Designing a nanobody against a BolA family regulator

The surface covered by this nanobody is a patch of short helices and adjoining loops, where leucine, alanine and proline side chains lie beside a lysine and an asparagine. It belongs to a BolA family transcriptional regulator from the Erythrobacter/Porphyrobacter group.

Target sequence: MPMTASQIEEAILTALPGARVELTDLAGDDDHWAATVTAPQFAGLSRVAQHKLVYNALGGRMGGVLHALQVTTVVPK

Starting nanobody: DVQLVESGGGLVQPGGSLRLSCAASESISNLLLVAWYRQGPGEQRELVAVIFSNGNTIYADSVKGRFTISRDNAKNMVYLLMSNLRPEDTAVYYCNRGFRSPWGQGTQVTVSS

Folding the sequences together gives this model.
């Protein structure tokens, strides 16, 4: 079952309060997403660690379809 | 609501070790993650380490290889084992379930030569 934009945003914000999440539905199908996540928690983490934090926030549900989510991480300021 | 209480801080010399404890008021087995944070003097709170319910871990670059986060679900505890401590590790350390309020009192770690 694909996740809605609200479900994806909620999962990310649960793990990363204060983050800003910008989602684009790449195909209009609630299944292929581009997410830009801006979070202060990323400071001091490598890019790999930043991505790992986002993917683990989704509880592995998106992990089974990792190729369907494009993630860009941004350290604020 | 799960309450998390930090303990185990203290004064240590550079190169020393210390284990912080994070005691939970209820079962931690259903929490998505528990994380350790720290806030040094005049600094913003920063992420140190994360442990997820599936056992995956994440570490800040500044502590990778020196700190180990672990959990004991039977005791409802999360630990941060800090080794090879440096003066820049001096901070109040907090544990939290995903950066969410409320924050605890924290536990002070002071590394002083």
């Amino acid at each position: 079952m694909p996740m809605t934009a609200s479900q994806i945003e909620e999962a990310i914000l649960t793990a990363l309060p204060g983050a800003r999440v910008e989602l684009t539905d790449l195909a209009g199908d609630d299944d292929h997403w581009a997410a830009t996540v801006t979070a202060p928690q990323f400071a001091g983490l490598s890019r790999v660690a930043q991505h790992k934090l986002v993917y683990n926030a989704l509880g592995g549900r998106m992990g089974g379809v990792l190729h369907a989510l494009q993630v860009t991480t941004v350290v604020p300021k | 609501d799960v309450q998390l209480v930090e303990s185990g801080g203290g004064l240590v010399q550079p190169g020393g070790s210390l284990r912080l404890s994070c005691a939970a008021s209820e079962s931690i087995s259903n929490l998505l993650l528990v994380a350790w944070y720290r806030q040094g003097p005049g600094e913003q709170r920063e992420l140190v380490a994360v442990i997820f319910s599936n056992g995956n871990t994440i570490y800040a670059d500044s502590v990778k290889g020196r700190f180990t986060i672990s959990r004991d679900n039977a005791k409802n505890m999360v630990y941060l084992l800090m080794s090879n401590l440096r003066p820049e590790d001096t901070a109040v350390y907090y544990c939290n379930r995903g950066f969410r309020s409320p924050w605890g009192q924290g536990t002070q770690v002071t590394v002083s030569s």

Residues are numbered sequentially along each chain, without an antibody numbering scheme. Both chains begin with an asparagine at position 56, so ownership matters. All structures and binding effects here are computed, and none is measured. Each round applies one or more changes to the running best, initially the starting nanobody.

Round 1. The change Y59R replaces a binder CDR2 tyrosine that only grazes target L45. Compared with the running best, the computed effect on binding is negative. The variant has no reliable placement on the target, and so slight an original contact does not explain the loss.

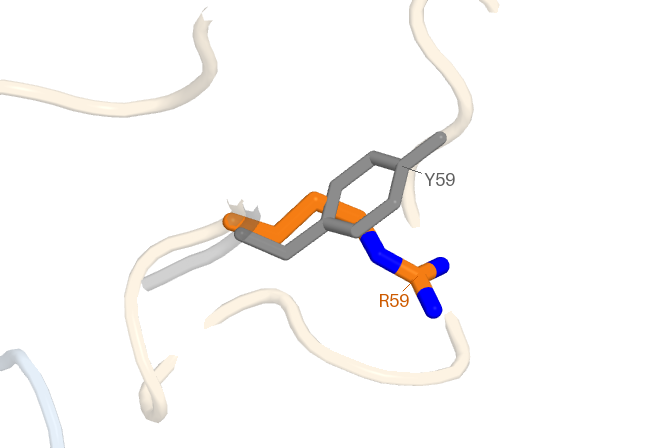
Y59R, with no target residue near enough to draw; close-ups show old side chains in gray, new ones in orange and target residues in blue. Each close-up shows one of several predicted models, with close polar atoms joined by dashes; the description keeps to bonds found in a majority of the models.

Round 2. I58L alters a CDR2 residue lying against target L45, K52 and L53, while F99D alters a CDR3 residue that brushes target P17. Together they are predicted to make the nanobody bind worse, and its position becomes uncertain. Leucine branches differently from isoleucine, and aspartate brings charge near a nonpolar residue, so either could be responsible.

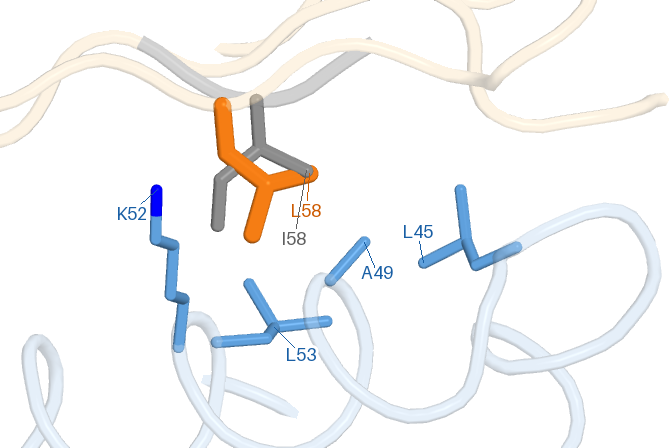
I58L with target L45, A49, K52 and L53.

Round 3. The binder is altered by N56D and R100Y. Its N56 rests against and hydrogen-bonds to target N56, and its R100 in CDR3 skims target P17. The predicted grip loosens, leaving no dependable pose. Aspartate lacks the side-chain hydrogen-bond donor of asparagine and is costlier to bury, though the tyrosine may also contribute.

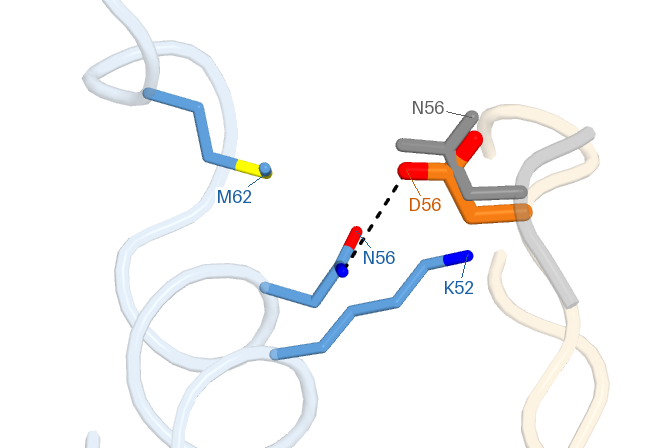
N56D with target K52, N56 and M62.

Round 4. Binder L33 in CDR1 touches target A15, and binder F52 in CDR2 covers target L53 and N56. Given L33I and F52Y, the nanobody is expected to bind worse. No convincing arrangement emerges. Both changes look conservative, but a shifted branch or an added hydroxyl may be enough to disturb a close fit.

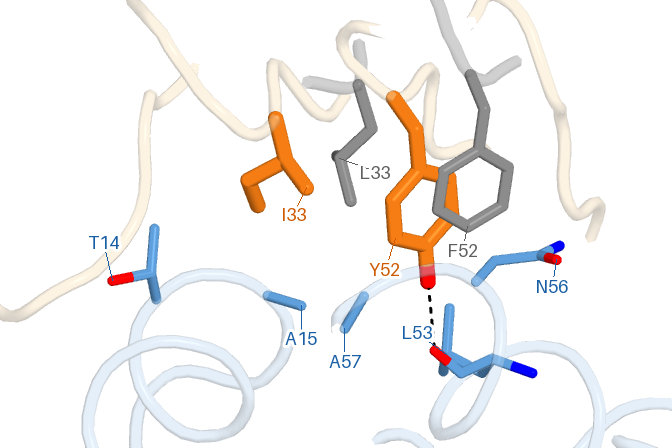
F52Y and L33I with target T14, A15, L53, N56 and A57.

Round 5. L32F enlarges the CDR1 residue resting on target A57, and G98H adds a side chain where CDR3 passes lightly over target T14 and P17. With both changes, the complex is predicted to be less stable, and its geometry is unresolved. Crowding at either site is a plausible cause.

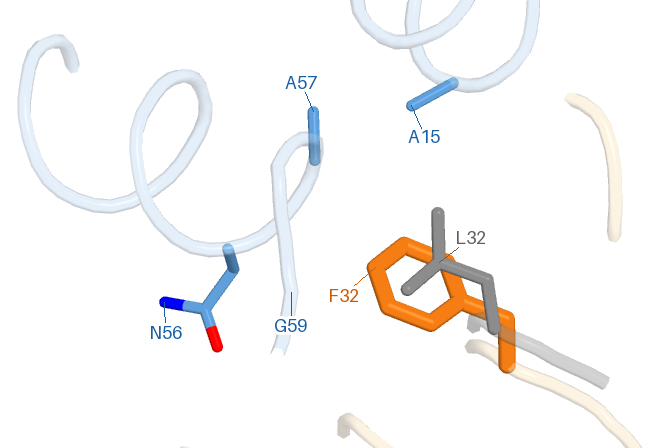
L32F with target A15, N56, A57 and G59.

Round 6. This round combines I58M, at the binder's contact with target L45, K52 and L53, with F99R and R100S, both at the edge of target P17. The variant's modelled grip is looser than before, and it finds no clear seat. Flexible methionine may fill the site less well than isoleucine, but the CDR3 changes cloud that inference.

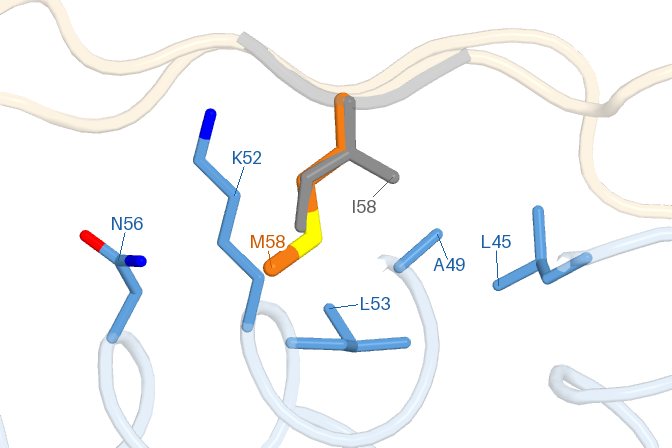
I58M overlaid on the earlier pose, with target L45, A49, K52, L53 and N56.

Round 7. I58F and R100Y put aromatic rings in place of the isoleucine against target L45, K52 and L53 and the arginine near target P17. The computed outcome is negative for binding, with no trustworthy pose. Every variant so far that replaces binder I58 has lost ground, hinting that shape matters there, although none changes it alone.

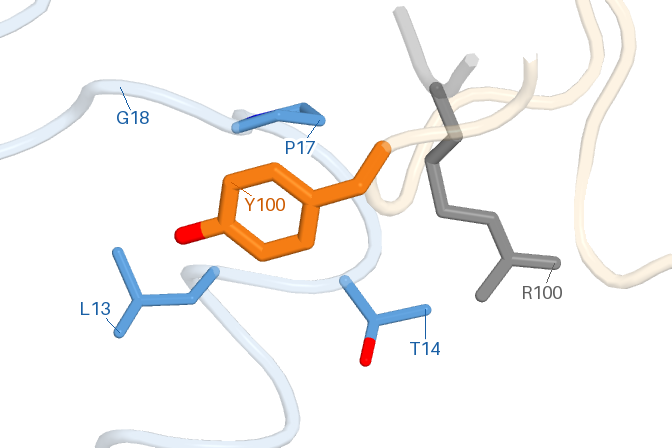
R100Y overlaid on the earlier pose, with target L13, T14, P17 and G18.

Round 8. L32A shortens the binder leucine that meets target A57. This single change is predicted to make the nanobody bind worse, and the docking becomes uncertain. Target alanine offers only a methyl group, so the binder probably needs a longer side chain to reach it.

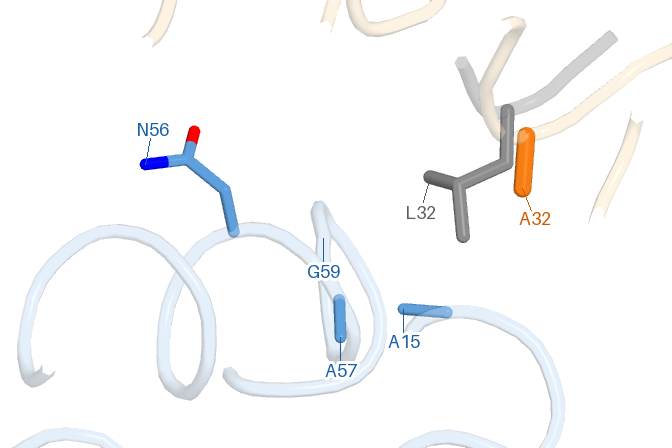
L32A with target A15, N56, A57 and G59.

Round 9. The binder receives F52I, removing the ring over target L53 and N56, and R100S, trimming the residue beside target P17. Its predicted hold weakens, and no pose stands out. Isoleucine is hydrophobic but lacks a broad, flat face, which may matter, although the serine's effect cannot be separated.

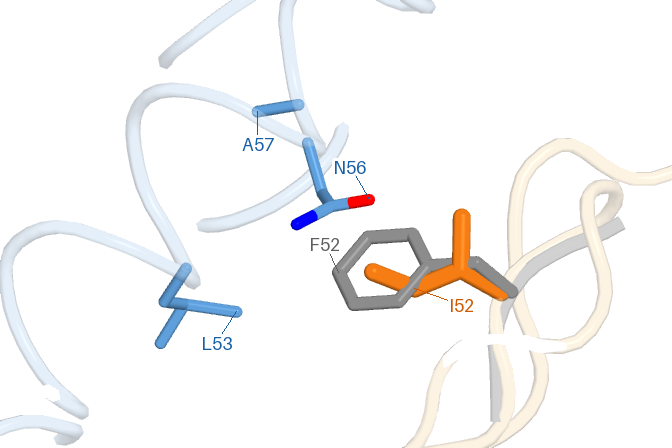
F52I overlaid on the earlier pose, with target L53, N56 and A57.

Round 10. N54S, N56I and T57Y all fall in CDR2. Binder N54 grazes target N56, binder N56 hydrogen-bonds to it, and binder T57 makes a backbone hydrogen bond to target K52. With these changes the nanobody is expected to bind better, and it becomes the running best. S54 still grazes target N56, and Y57 keeps the backbone bond. I56 gives up its hydrogen bond but lies against both target K52 and N56, while binder D61 loses a hydrogen bond to the backbone of target S46. Nonpolar contact with the lysine's hydrocarbon stem may outweigh the lost bonds, but credit belongs to the three changes jointly.

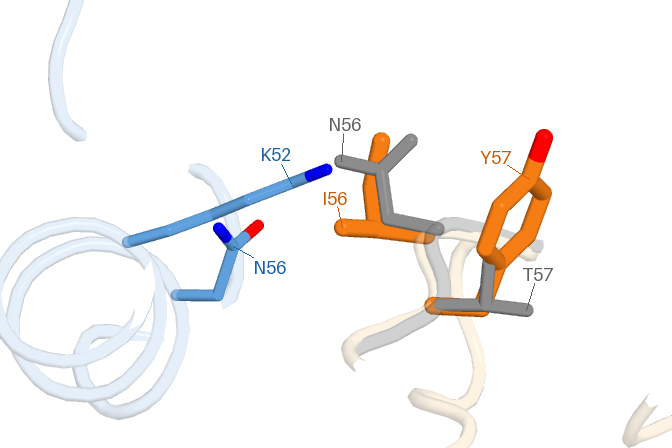
N56I and T57Y with target K52 and N56.

Round 11. S54N restores asparagine near target N56, Y57P alters the residue whose backbone bonds to target K52, and I58K alters the contact with target L45, K52 and L53. The complex is predicted to be far less stable, with no credible pose. Proline restricts the backbone and removes its amide hydrogen, and lysine places a positive charge near the target's own. Either could be disruptive.

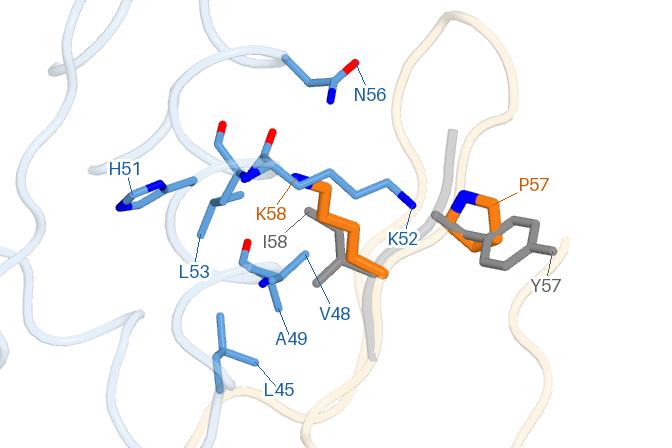
I58K and Y57P overlaid on the earlier pose, with target residues including L45, K52, L53 and N56.

Round 12. F52Y, I56T and Y59T change the binder residues that cover target L53 and N56, lean on target K52 and N56, and brush target L45, respectively. The modelled grip is much looser, and the placement is unreliable. The changes at 52 and 56 both add hydroxyls to nonpolar contacts, a possible cost that this combination cannot isolate.

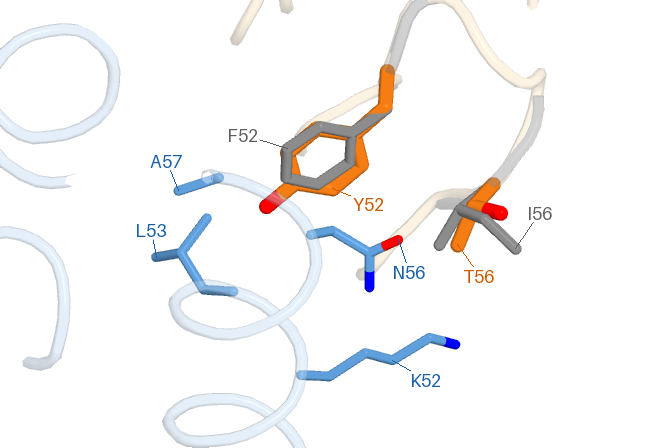
F52Y and I56T overlaid on the earlier pose, with target K52, L53, N56 and A57.

Round 13. I58T changes the binder's contact with target L45, K52 and L53, and Y59F removes a hydroxyl from the residue grazing L45. The computed effect is strongly negative for binding, and no settled pose remains. Threonine keeps isoleucine's branching but is smaller and more polar, making it the likelier cause.

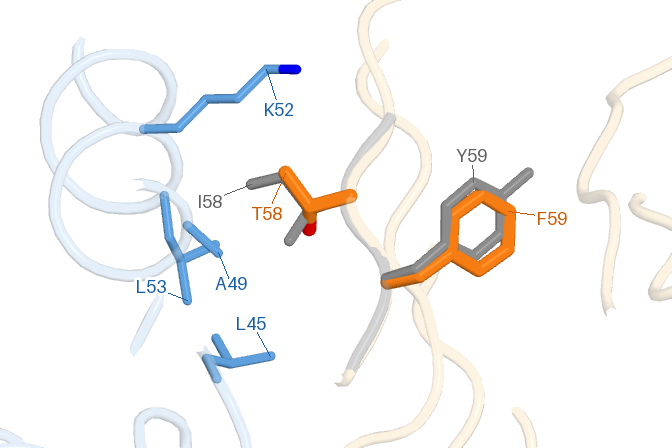
I58T and Y59F overlaid on the earlier pose, with target L45, A49, K52 and L53.

Round 14. R100K exchanges one positive side chain for another where the binder skims target P17. The nanobody is predicted to bind about as well as before, and the running best stays. K100 makes no steady target contact, suggesting that this position contributes little in the present arrangement.

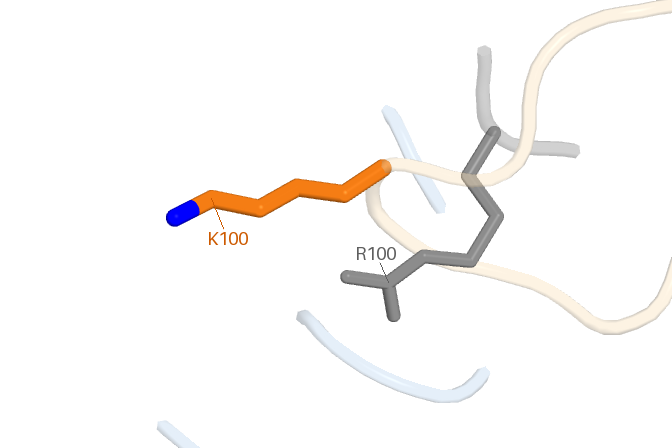
R100K with the old binder overlaid on the new pose, and no target residue near enough to draw.

Round 15. The binder is altered by S101P, at a CDR3 position with no steady target contact. Its predicted grip tightens, and the variant becomes the running best. P101 makes no steady contact either, but binder F99 now lies against target L16 and L53. Binder F52 trades target L53 for A57, and binder L33 leaves target A15. Proline probably acts indirectly, constraining the loop so that F99 reaches the hydrophobic surface.

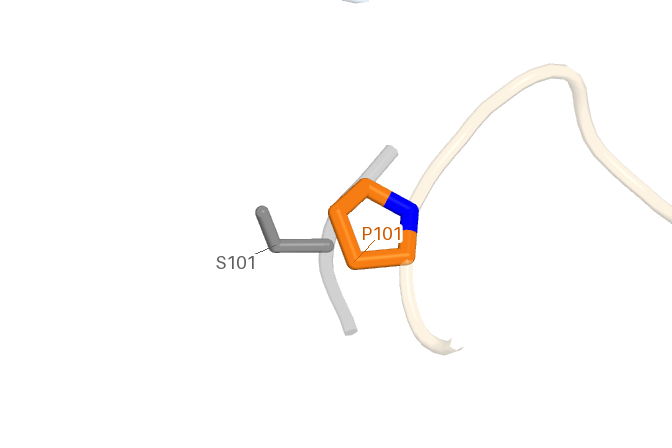
S101P, with no target residue near enough to draw.

Round 16. Binder F52 now rests on target N56 and A57. Given F52M alone, the nanobody is expected to bind far worse, and it cannot be placed with confidence. Methionine is similarly nonpolar, so the loss suggests a need for the ring's rigid, flat shape.

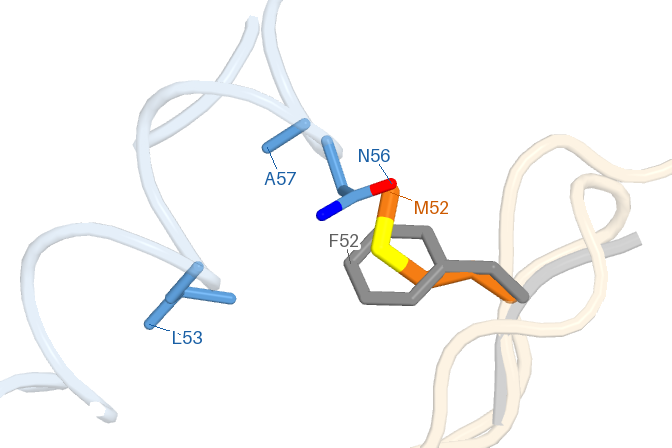
F52M overlaid on the earlier pose, with target L53, N56 and A57.

Round 17. Y59R and R100K are tried together, with binder Y59 now grazing target L45 and A49 and binder R100 resting on target P17. The complex is predicted to be more stable, and both changes enter the running best. R59 only brushes L45, K100 keeps the P17 contact, and binder F52 regains target L53. These modest shifts do not clearly explain the gain. Separately, on earlier designs, Y59R was unfavorable and R100K neutral, so their value seems to depend on each other or on the changes already adopted.

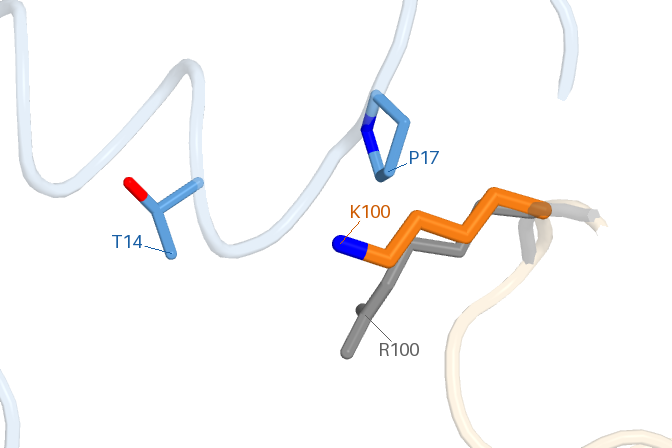
R100K with target T14 and P17.

Round 18. F52D puts a small acidic side chain in place of the binder ring spanning target L53, N56 and A57. The variant's predicted grip is far looser, with no dependable pose. Aspartate covers less surface and would probably bury a charge without a partner.

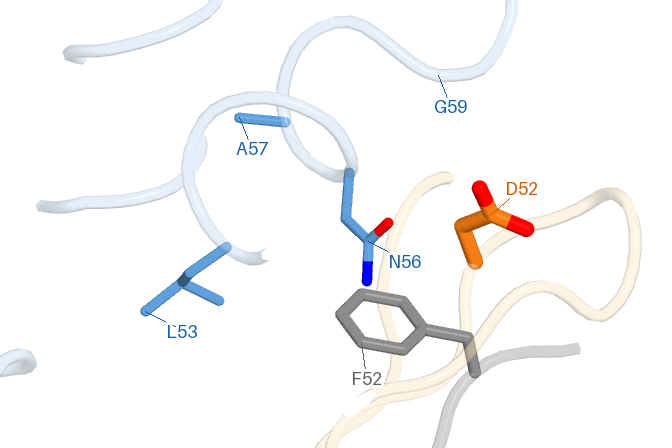
F52D with target L53, N56, A57 and G59.

Round 19. F52N replaces that same ring, and I58E replaces the binder isoleucine against target L45, A49, K52 and L53. The computed outcome is strongly negative for binding, and the pose is again uncertain. Glutamate could in principle pair with target K52, but any such benefit seems outweighed by making both hydrophobic contacts polar.

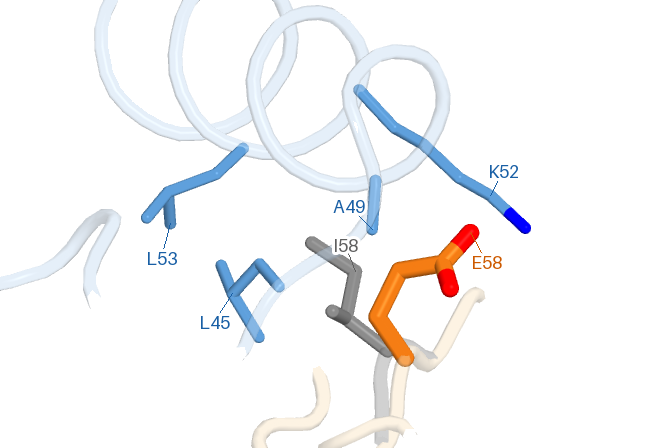
I58E overlaid on the earlier pose, with target L45, A49, K52 and L53.

The best design overall comes from round 17 and carries N54S, N56I, T57Y, Y59R, R100K and S101P. It is predicted to bind far better than the starting nanobody, although its modelled interface is only moderately confident.

Final nanobody: DVQLVESGGGLVQPGGSLRLSCAASESISNLLLVAWYRQGPGEQRELVAVIFSSGIYIRADSVKGRFTISRDNAKNMVYLLMSNLRPEDTAVYYCNRGFKPPWGQGTQVTVSS

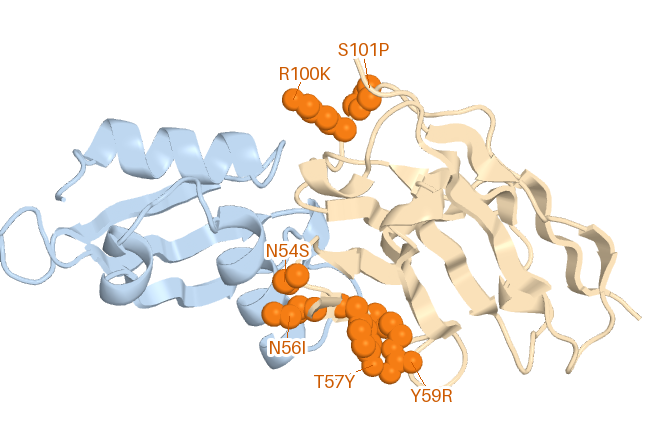
The final complex, with the target in pale blue, the binder in pale orange and side chains that differ from the start as orange spheres.

The predictions favor a binder that covers this target with closely fitted nonpolar side chains. In CDR2, they favor phenylalanine at 52 over target L53, N56 and A57, and isoleucine at 58 against target L45, A49, K52 and L53. The evidence is firmer for F52, since I58 is never changed alone. Binder I56, adopted with S54 and Y57, adds contact with target K52, and binder L32 supplies the reach to target A57.

In CDR3, the favored arrangement has proline at 101, apparently positioning F99 against target L16, P17, Q41 and L53, with K100 also on P17. Backbone hydrogen bonds from binder Y57 to target K52 and from binder D61 to target G44 complete the interface, along with framework contacts of L47 with target Q41 and D61 with target S46. Binder R59 is favored only in its final context. The predictions argue against shortening L32, putting proline at 57, or replacing F52 or I58 with polar, charged or even differently shaped hydrophobic residues.